Mutations in a minibinder against an RloB domain-containing protein

The target was an RloB domain-containing protein from Gammaproteobacteria.

Target sequence: MPPRKGKRVSLARKGKVQNKVKIKLVAVCEGQNTEPDFIDDFRLAKGNGLVDVRAIRAAGVPLTIVDKAIAEKKALAKVARRSADPIDRNFEVWAVFDRDEHPHIPAAFDKAYANGIKIAYSNPCFELWPMLHIRNQGAEIHRHDLQRALAIELPCYDADGAKVVKLADLPNNYDEAKRRAEALGRRHEEVGAPKANPYTDVYNLFDAIIENGKK

Starting minibinder, 91 residues: MAELSPEEQELYNEFRFGHHWTKEEQEEYLRLLARLRELDAGDGDEDDEEEADRVNERLDQIQEAVARRQAANPGEPPSPAAEAAFGKAYS

Predicted starting complex, target first:
């Protein structure tokens, strides 16, 4: 058998523990937000070398993020069709974005669902998730007020600057944060306003990392 | 995500489409979304991928045509019922 020309491209994976990886996750995120760095931080802490996560920064609105995610899924599927390695068939592609004043949210959700792209959504913004590790947030809150509140709670977070949240800076309180997030979602559904402010389901992405990081 | 009831689906359609969408565009959009879900549930071969590319391109064309009409004559808000159900989440 001559050398496989397409397999040489996979050398771009050098430097990773590829023979232990159980699943590949691609998370396409808004380019200047906290999410990509936090997701990478979470993978290192909870993935146990079994979850290969690529957090990709994309410029633009949620529909643009979904289009990039579709392109990434297509590339993964192409590799999967040509690979004998079962790991290349075990992947998920996520679009990660916030509600905050972005246009065309319904179109983004419609297109993602139809193309098998998973969504991690926050209303008003991702900072709700770290805040829920610290305290509940039941009342509607504007993005800027939430970011200021988080800056009070996390001294290393700069609401006017880099907006960096590190996993190590949060209380070790994941299960409570998730329970708080789930309760918000249930409340909104009960009153007929699904995904209303405040809301986040980003824990679904982090759960996927935790679950696939088990042994 | 919970499935929408028929009534909730009607409100969501009212919210997402508005008056800038022709009825033909709305019907085609919904058929294209359903076809993409079928293709995603299938084997995912190259033929399925090529069809999905064409379907996504057609979705984009419909969205772009609507966006041009909306820019030329910014629309009316959704009904109060549609806004109450979906406005806070999606607009």
């Amino acid at each position: 058998m001559p050398p496989r020309k397409g397999k040489r491209v996979s050398l771009a994976r050098k430097g990773k523990v590829q023979n232990k990886v159980k699943i590949k996750l691609v998370a396409v995120c808004e380019g200047q937000n906290t999410e990509p760095d936090f997701i990478d931080d979470f993978r290192l802490a909870k993935g146990n070398g079994l979850v290969d996560v690529r957090a990709i920064r994309a410029a633009g609105v949620p529909l643009t993020i979904v289009d990039k995610a579709i392109a990434e899924k297509k590339a993964l599927a192409k590799v999967a069709r040509r690979s004998a390695d079962p790991i290349d068939r075990n992947f998920e592609v996520w679009a990660v974005f916030d509600r905050d004043e972005h246009p065309h949210i319904p179109a983004a959700f419609d297109k993602a669902y139809a193309n098998g792209i998973k969504i991690a959504y926050s209303n008003p913004c991702f900072e709700l998730w770290p805040m829920l590790h610290i305290r509940n947030q039941g009342a509607e809150i504007h993005r800027h007020d939430l970011q200021r509140a988080l800056a009070i709670e996390l001294p290393c977070y700069d609401a006017d600057g880099a907006k960096v949240v590190k996993l190590a800076d949060l209380p070790n309180n994941y299960d409570e944060a998730k329970r708080r997030a789930e309760a918000l979602g249930r409340r909104h559904e009960e009153v007929g306003a699904p995904k209303a402010n405040p809301y986040t389901d980003v824990y679904n992405l982090f759960d996927a990392i935790i679950e696939n990081g088990k042994k | 995500m919970a499935e929408l009831s028929p009534e909730e689906q009607e409100l969501y359609n009212e919210f997402r489409f508005g008056h800038h969408w022709t009825k033909e565009e709305q019907e085609e959009y919904l058929r294209l979304l359903a076809r993409l879900r079928e293709l995603d549930a299938g084997d995912g071969d190259e033929d399925d991928e090529e069809e999905a590319d064409r379907v996504n391109e057609r979705l984009d064309q419909i969205q772009e045509a609507v966006a041009r009409r909306q820019a030329a004559n910014p629309g009316e808000p959704p009904s109060p019922a549609a806004e109450a159900a979906f406005g806070k989440a999606y607009s």

All structures and binding effects described here were predicted by computation, not measured in a laboratory.

1. We began with A2R/F15Y/W21A, whose predicted binding was stronger than that of the starting design. On helix 1, Y15 only grazed target P106, where phenylalanine had rested, and loop positions 2 and 21 had no steady contact before or after. The pose shifted, bringing binder L59 and Q63 against target K111 and A107, which may explain the gain. This became the working design.

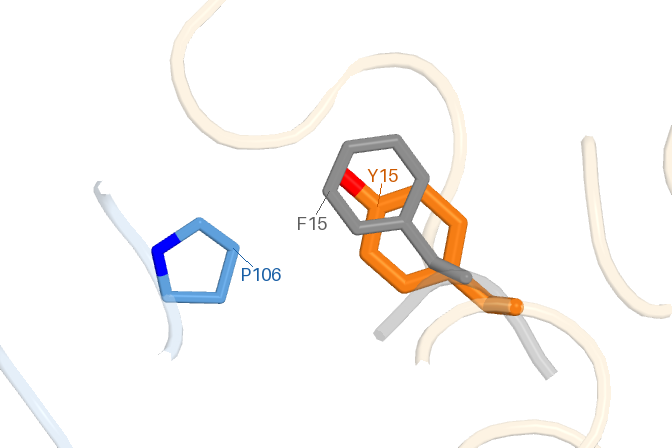
F15Y near target P106, with the old side chain gray, the new one orange and target residues blue. These views use one predicted model apiece and draw its polar contacts as dashes; the text counts only contacts that most of the models share.

2. The predicted consequence of Y29M/G44A was greatly weakened binding. On helix 2, Y29 had leaned against target D110 and hydrogen-bonded to it, while the backbone of loop residue G44 had bonded to target R81. Methionine lacks the hydroxyl, and alanine restricts a backbone more than glycine. Either could have mattered, but the model found no reliable pose.

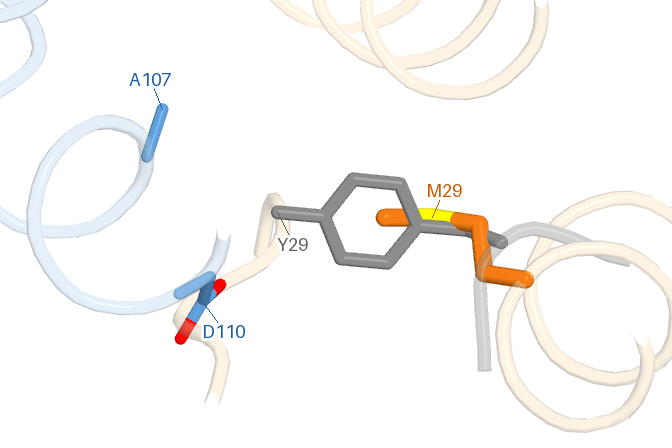
Y29M laid onto the earlier pose, with target A107 and D110.

3. The L36F/A84E mutations severely compromised predicted affinity. On helix 2, F36 touched target A114 and N115 as leucine had, while position 84 on helix 4 went from brushing target G192 to lying against A193. The binder shifted, however, and its R37 and G44 lost backbone hydrogen bonds to target A114 and R81. Either larger side chain might have displaced it.

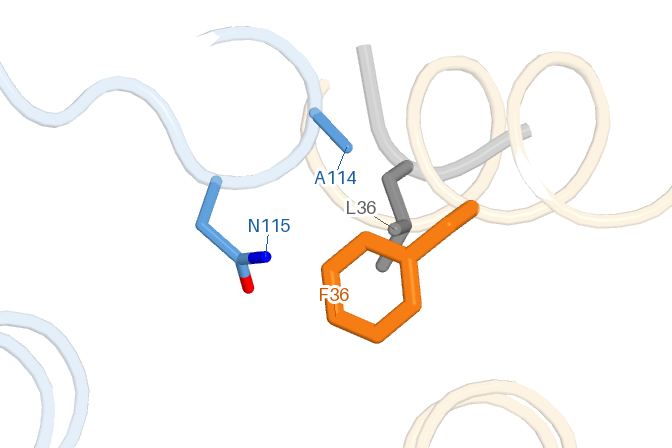
L36F with target A114 and N115.

4. Next came V55L/Q70E, predicted to bind more strongly than the working design. Both positions lay on helix 3 and had lacked steady contacts, and afterward only E70 even grazed the target, at H104. The benefit was perhaps indirect, since binder Y12 and Y15 settled against target P106, and binder M1 against target Y113. We carried both mutations forward.

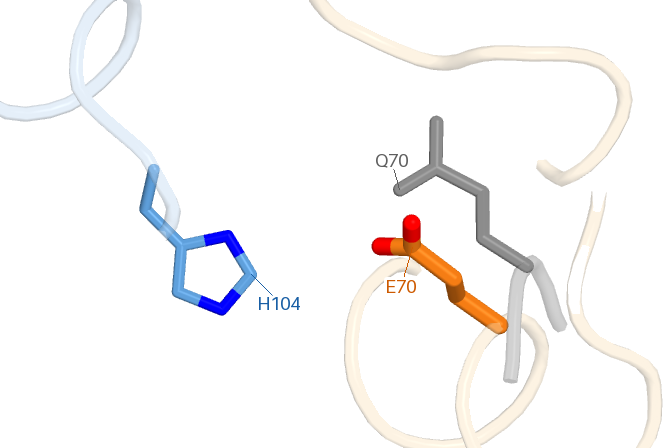
Q70E near target H104.

5. The binder bearing M1Q/Y15F/H19F underperformed the working design in the prediction. Q1 stayed against target Y113 but lost its backbone hydrogen bond, F15 left target P106, and loop position 19 remained out of contact. Binder Y12 also left P106, and binder F86 left target I105 and F109, so reduced hydrophobic contact was a plausible cause.

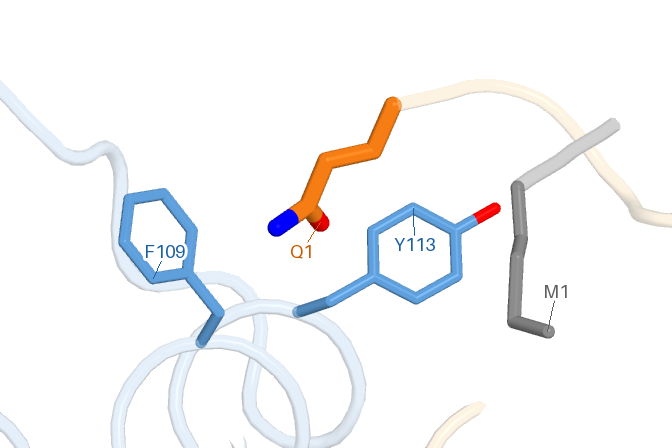
M1Q with target F109 and Y113, the old binder laid onto the new pose.

6. For Y12F/L33A/E83D, modelled binding was on par with the working design. F12 kept target P106 but, without a hydroxyl, lost the hydrogen bond to target D110. On helix 2, the small A33 gave up most of leucine's contact with target D110 and A114. On helix 4, D83 gained a salt bridge to target R99, possibly offsetting these losses. The working design stayed unchanged.

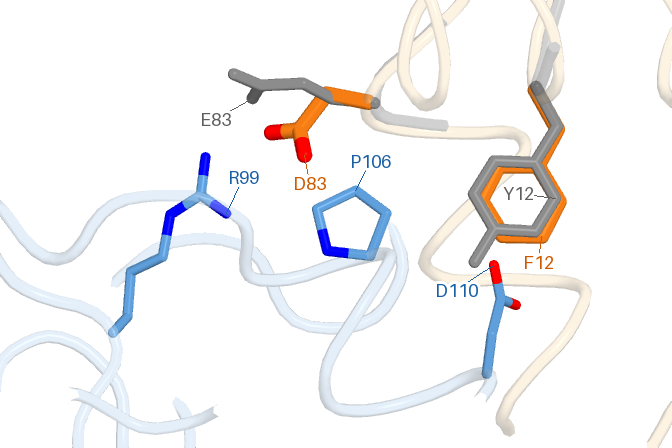
Y12F and E83D with target R99, P106 and D110.

7. The computed consequence of L36Y/A84K/F86V was much weaker binding. L36 had rested on target A114, A84 had skimmed target G192 and P194, and F86 on helix 4 had covered target I105, F109 and K195. Crowding at the first two positions or lost hydrophobic surface at the third might have been responsible, but no trustworthy pose emerged to tell us.

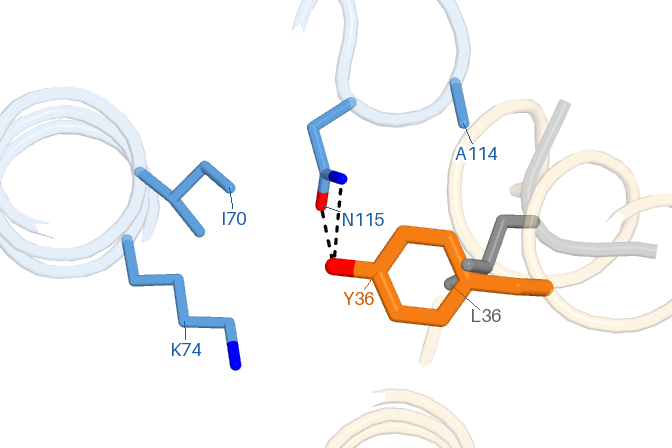
L36Y with target I70, K74, A114 and N115.

8. The E49W/Y90Q mutations sharply reduced predicted affinity. On helix 3, W49 lay along target K73, K74 and A77 but could not replace glutamate's salt bridge to target R81. On helix 4, Y90 had contacted target F109 and Y113 and hydrogen-bonded to D110 and K195, whereas Q90 held nothing steadily. The pose shifted, suggesting that the charge, the ring or both had anchored it.

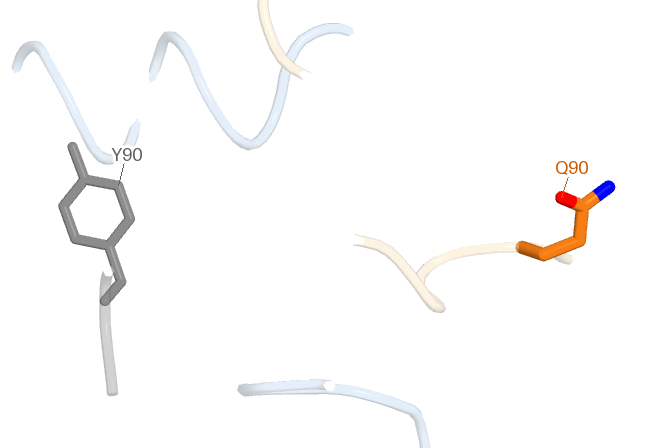
Y90Q, the old binder laid onto the new pose, with no target residue close enough to draw.

9. We then evaluated L33I/D40L/D60A, which was expected to bind far more weakly than the working design. I33 preserved leucine's contacts, but L40 on helix 2 traded a salt bridge with target K73 for contact with N115 and G116. A60 on helix 3 removed a like charge near target D67, along with the salt bridge to target K111. The pose moved, and losing both bridges probably outweighed any relief from repulsion.

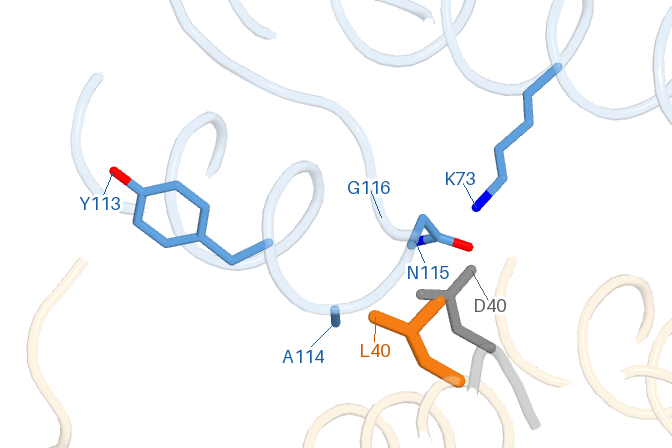
D40L with target K73, Y113, A114, N115 and G116.

10. The binder bearing Y12K/Y29K/A84S fell far short of the working design in predicted binding. K12 lost tyrosine's contacts with target P106 and D110. K29 formed a salt bridge with D110, and S84 hydrogen-bonded to the backbone of target G192. These new polar contacts apparently could not make up for two aromatic rings, although no mutation was tested alone.

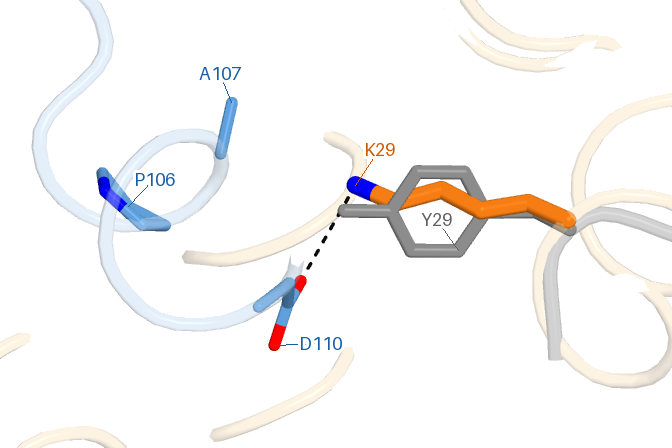
Y29K with target P106, A107 and D110.

11. With E46D/G87A, predicted binding matched that of the working design. On helix 3, D46 formed a salt bridge with target R81, which glutamate had only grazed. On helix 4, alanine's methyl group turned a glancing contact with target P194 and K195 into a closer fit. The added contacts did not explain the unchanged outcome, and neither mutation was kept.

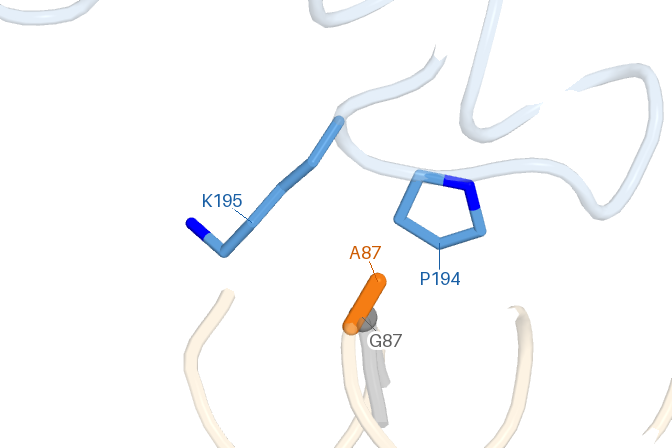
G87A with target P194 and K195.

12. The modelled consequence of F86M/G87F/K88Y was preserved binding. M86 kept target I105 and F109 and exchanged K195 for P106. F87 spread across target I105, F109, Y121, P194 and K195, while Y88, like lysine, merely brushed P194. This patch seemed to accept different hydrophobic arrangements without rewarding extra bulk, so we retained the working design.

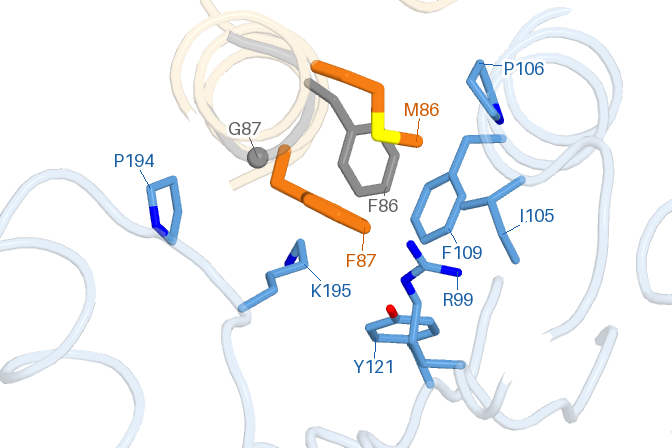
G87F and F86M with target R99, I105, P106, F109, Y121, P194 and K195.

13. The M1L/H19N/Q63L mutations left predicted affinity about the same. L1 stayed against target Y113 without the backbone hydrogen bond, and N19, like histidine, made no steady contact. On helix 3, L63 kept target A107 but lost glutamine's hydrogen bond to target H104. Neither bond appeared essential, though a new salt bridge from binder E83 to target R99 may have compensated. These mutations were also set aside.

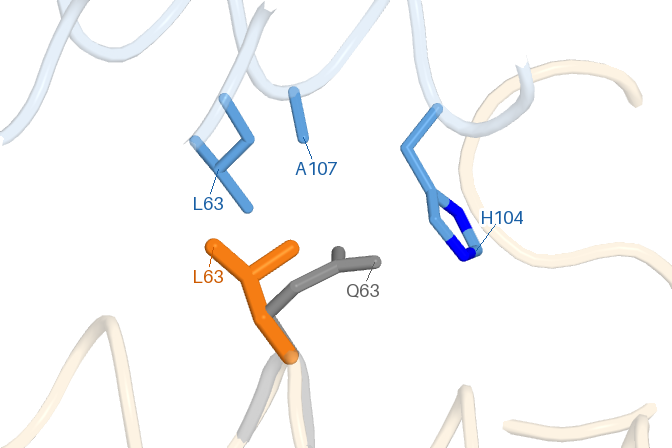
Q63L with target L63, H104 and A107.

14. We evaluated Y29S/D40Y, and this binder was predicted to bind much more weakly than the working design. S29 lost target D110, presumably because its hydroxyl could not reach as far as tyrosine's. Y40, like leucine earlier, lay against target N115 and G116 with no salt bridge to K73. The pose shifted, and binder R37 lost its backbone bond to target A114.

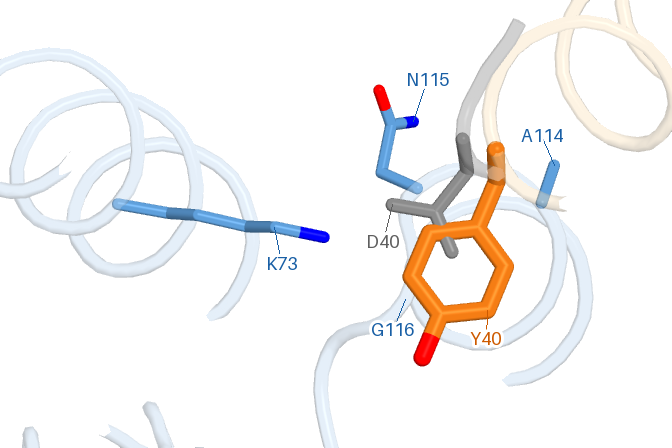
D40Y with target K73, A114, N115 and G116.

15. The binder bearing L36V/Y90W did worse than the working design in predicted binding. V36 kept target A114 and added N115. W90 kept target F109 and K195 and reached I105, P106 and Y121, but gave up Y113 and the hydrogen bond to D110. Binder L59 also left target K111. The broader ring may have been a poorer fit than tyrosine, although valine could share the blame.

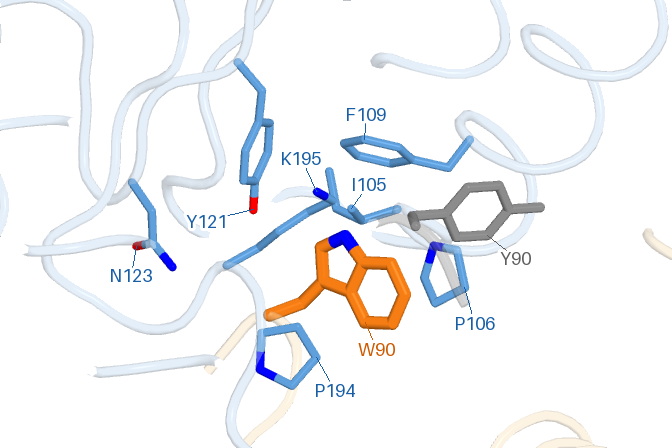
Y90W with target I105, P106, F109, Y121, N123, P194 and K195, the old binder laid onto the new pose.

The best design overall was design 4, carrying A2R/F15Y/W21A/V55L/Q70E. It had a confidently modelled interface and was predicted to bind far better than the start.

Final sequence: MRELSPEEQELYNEYRFGHHATKEEQEEYLRLLARLRELDAGDGDEDDEEEADRLNERLDQIQEAVARREAANPGEPPSPAAEAAFGKAYS

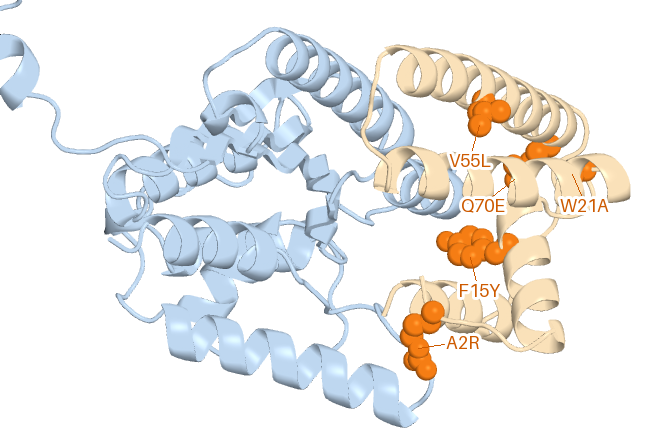
The final complex, with the target pale blue, the binder pale orange and side chains that differ from the start as orange spheres.

What did this target want? Because mutations came in groups, the lessons are inferences. The predictions favored tyrosines at binder positions 29 and 90, hydrogen-bonding to target D110, and aromatic rings at 12 and 15, against target P106. They favored leucine at 36 against target A114, and a hydrophobic residue such as phenylalanine or methionine at 86 over target I105 and F109. They also favored acidic side chains at binder positions 40, 49 and 60, facing target K73, R81 and K111.

The changes to avoid, by these predictions, were trading those acids for nonpolar or aromatic residues, replacing Y29, L36 or Y90, and enlarging A84, all of which occurred only in poorer designs. Binder positions 33, 63 and 87 seemed more forgiving, but extra contacts alone did not assure stronger predicted binding.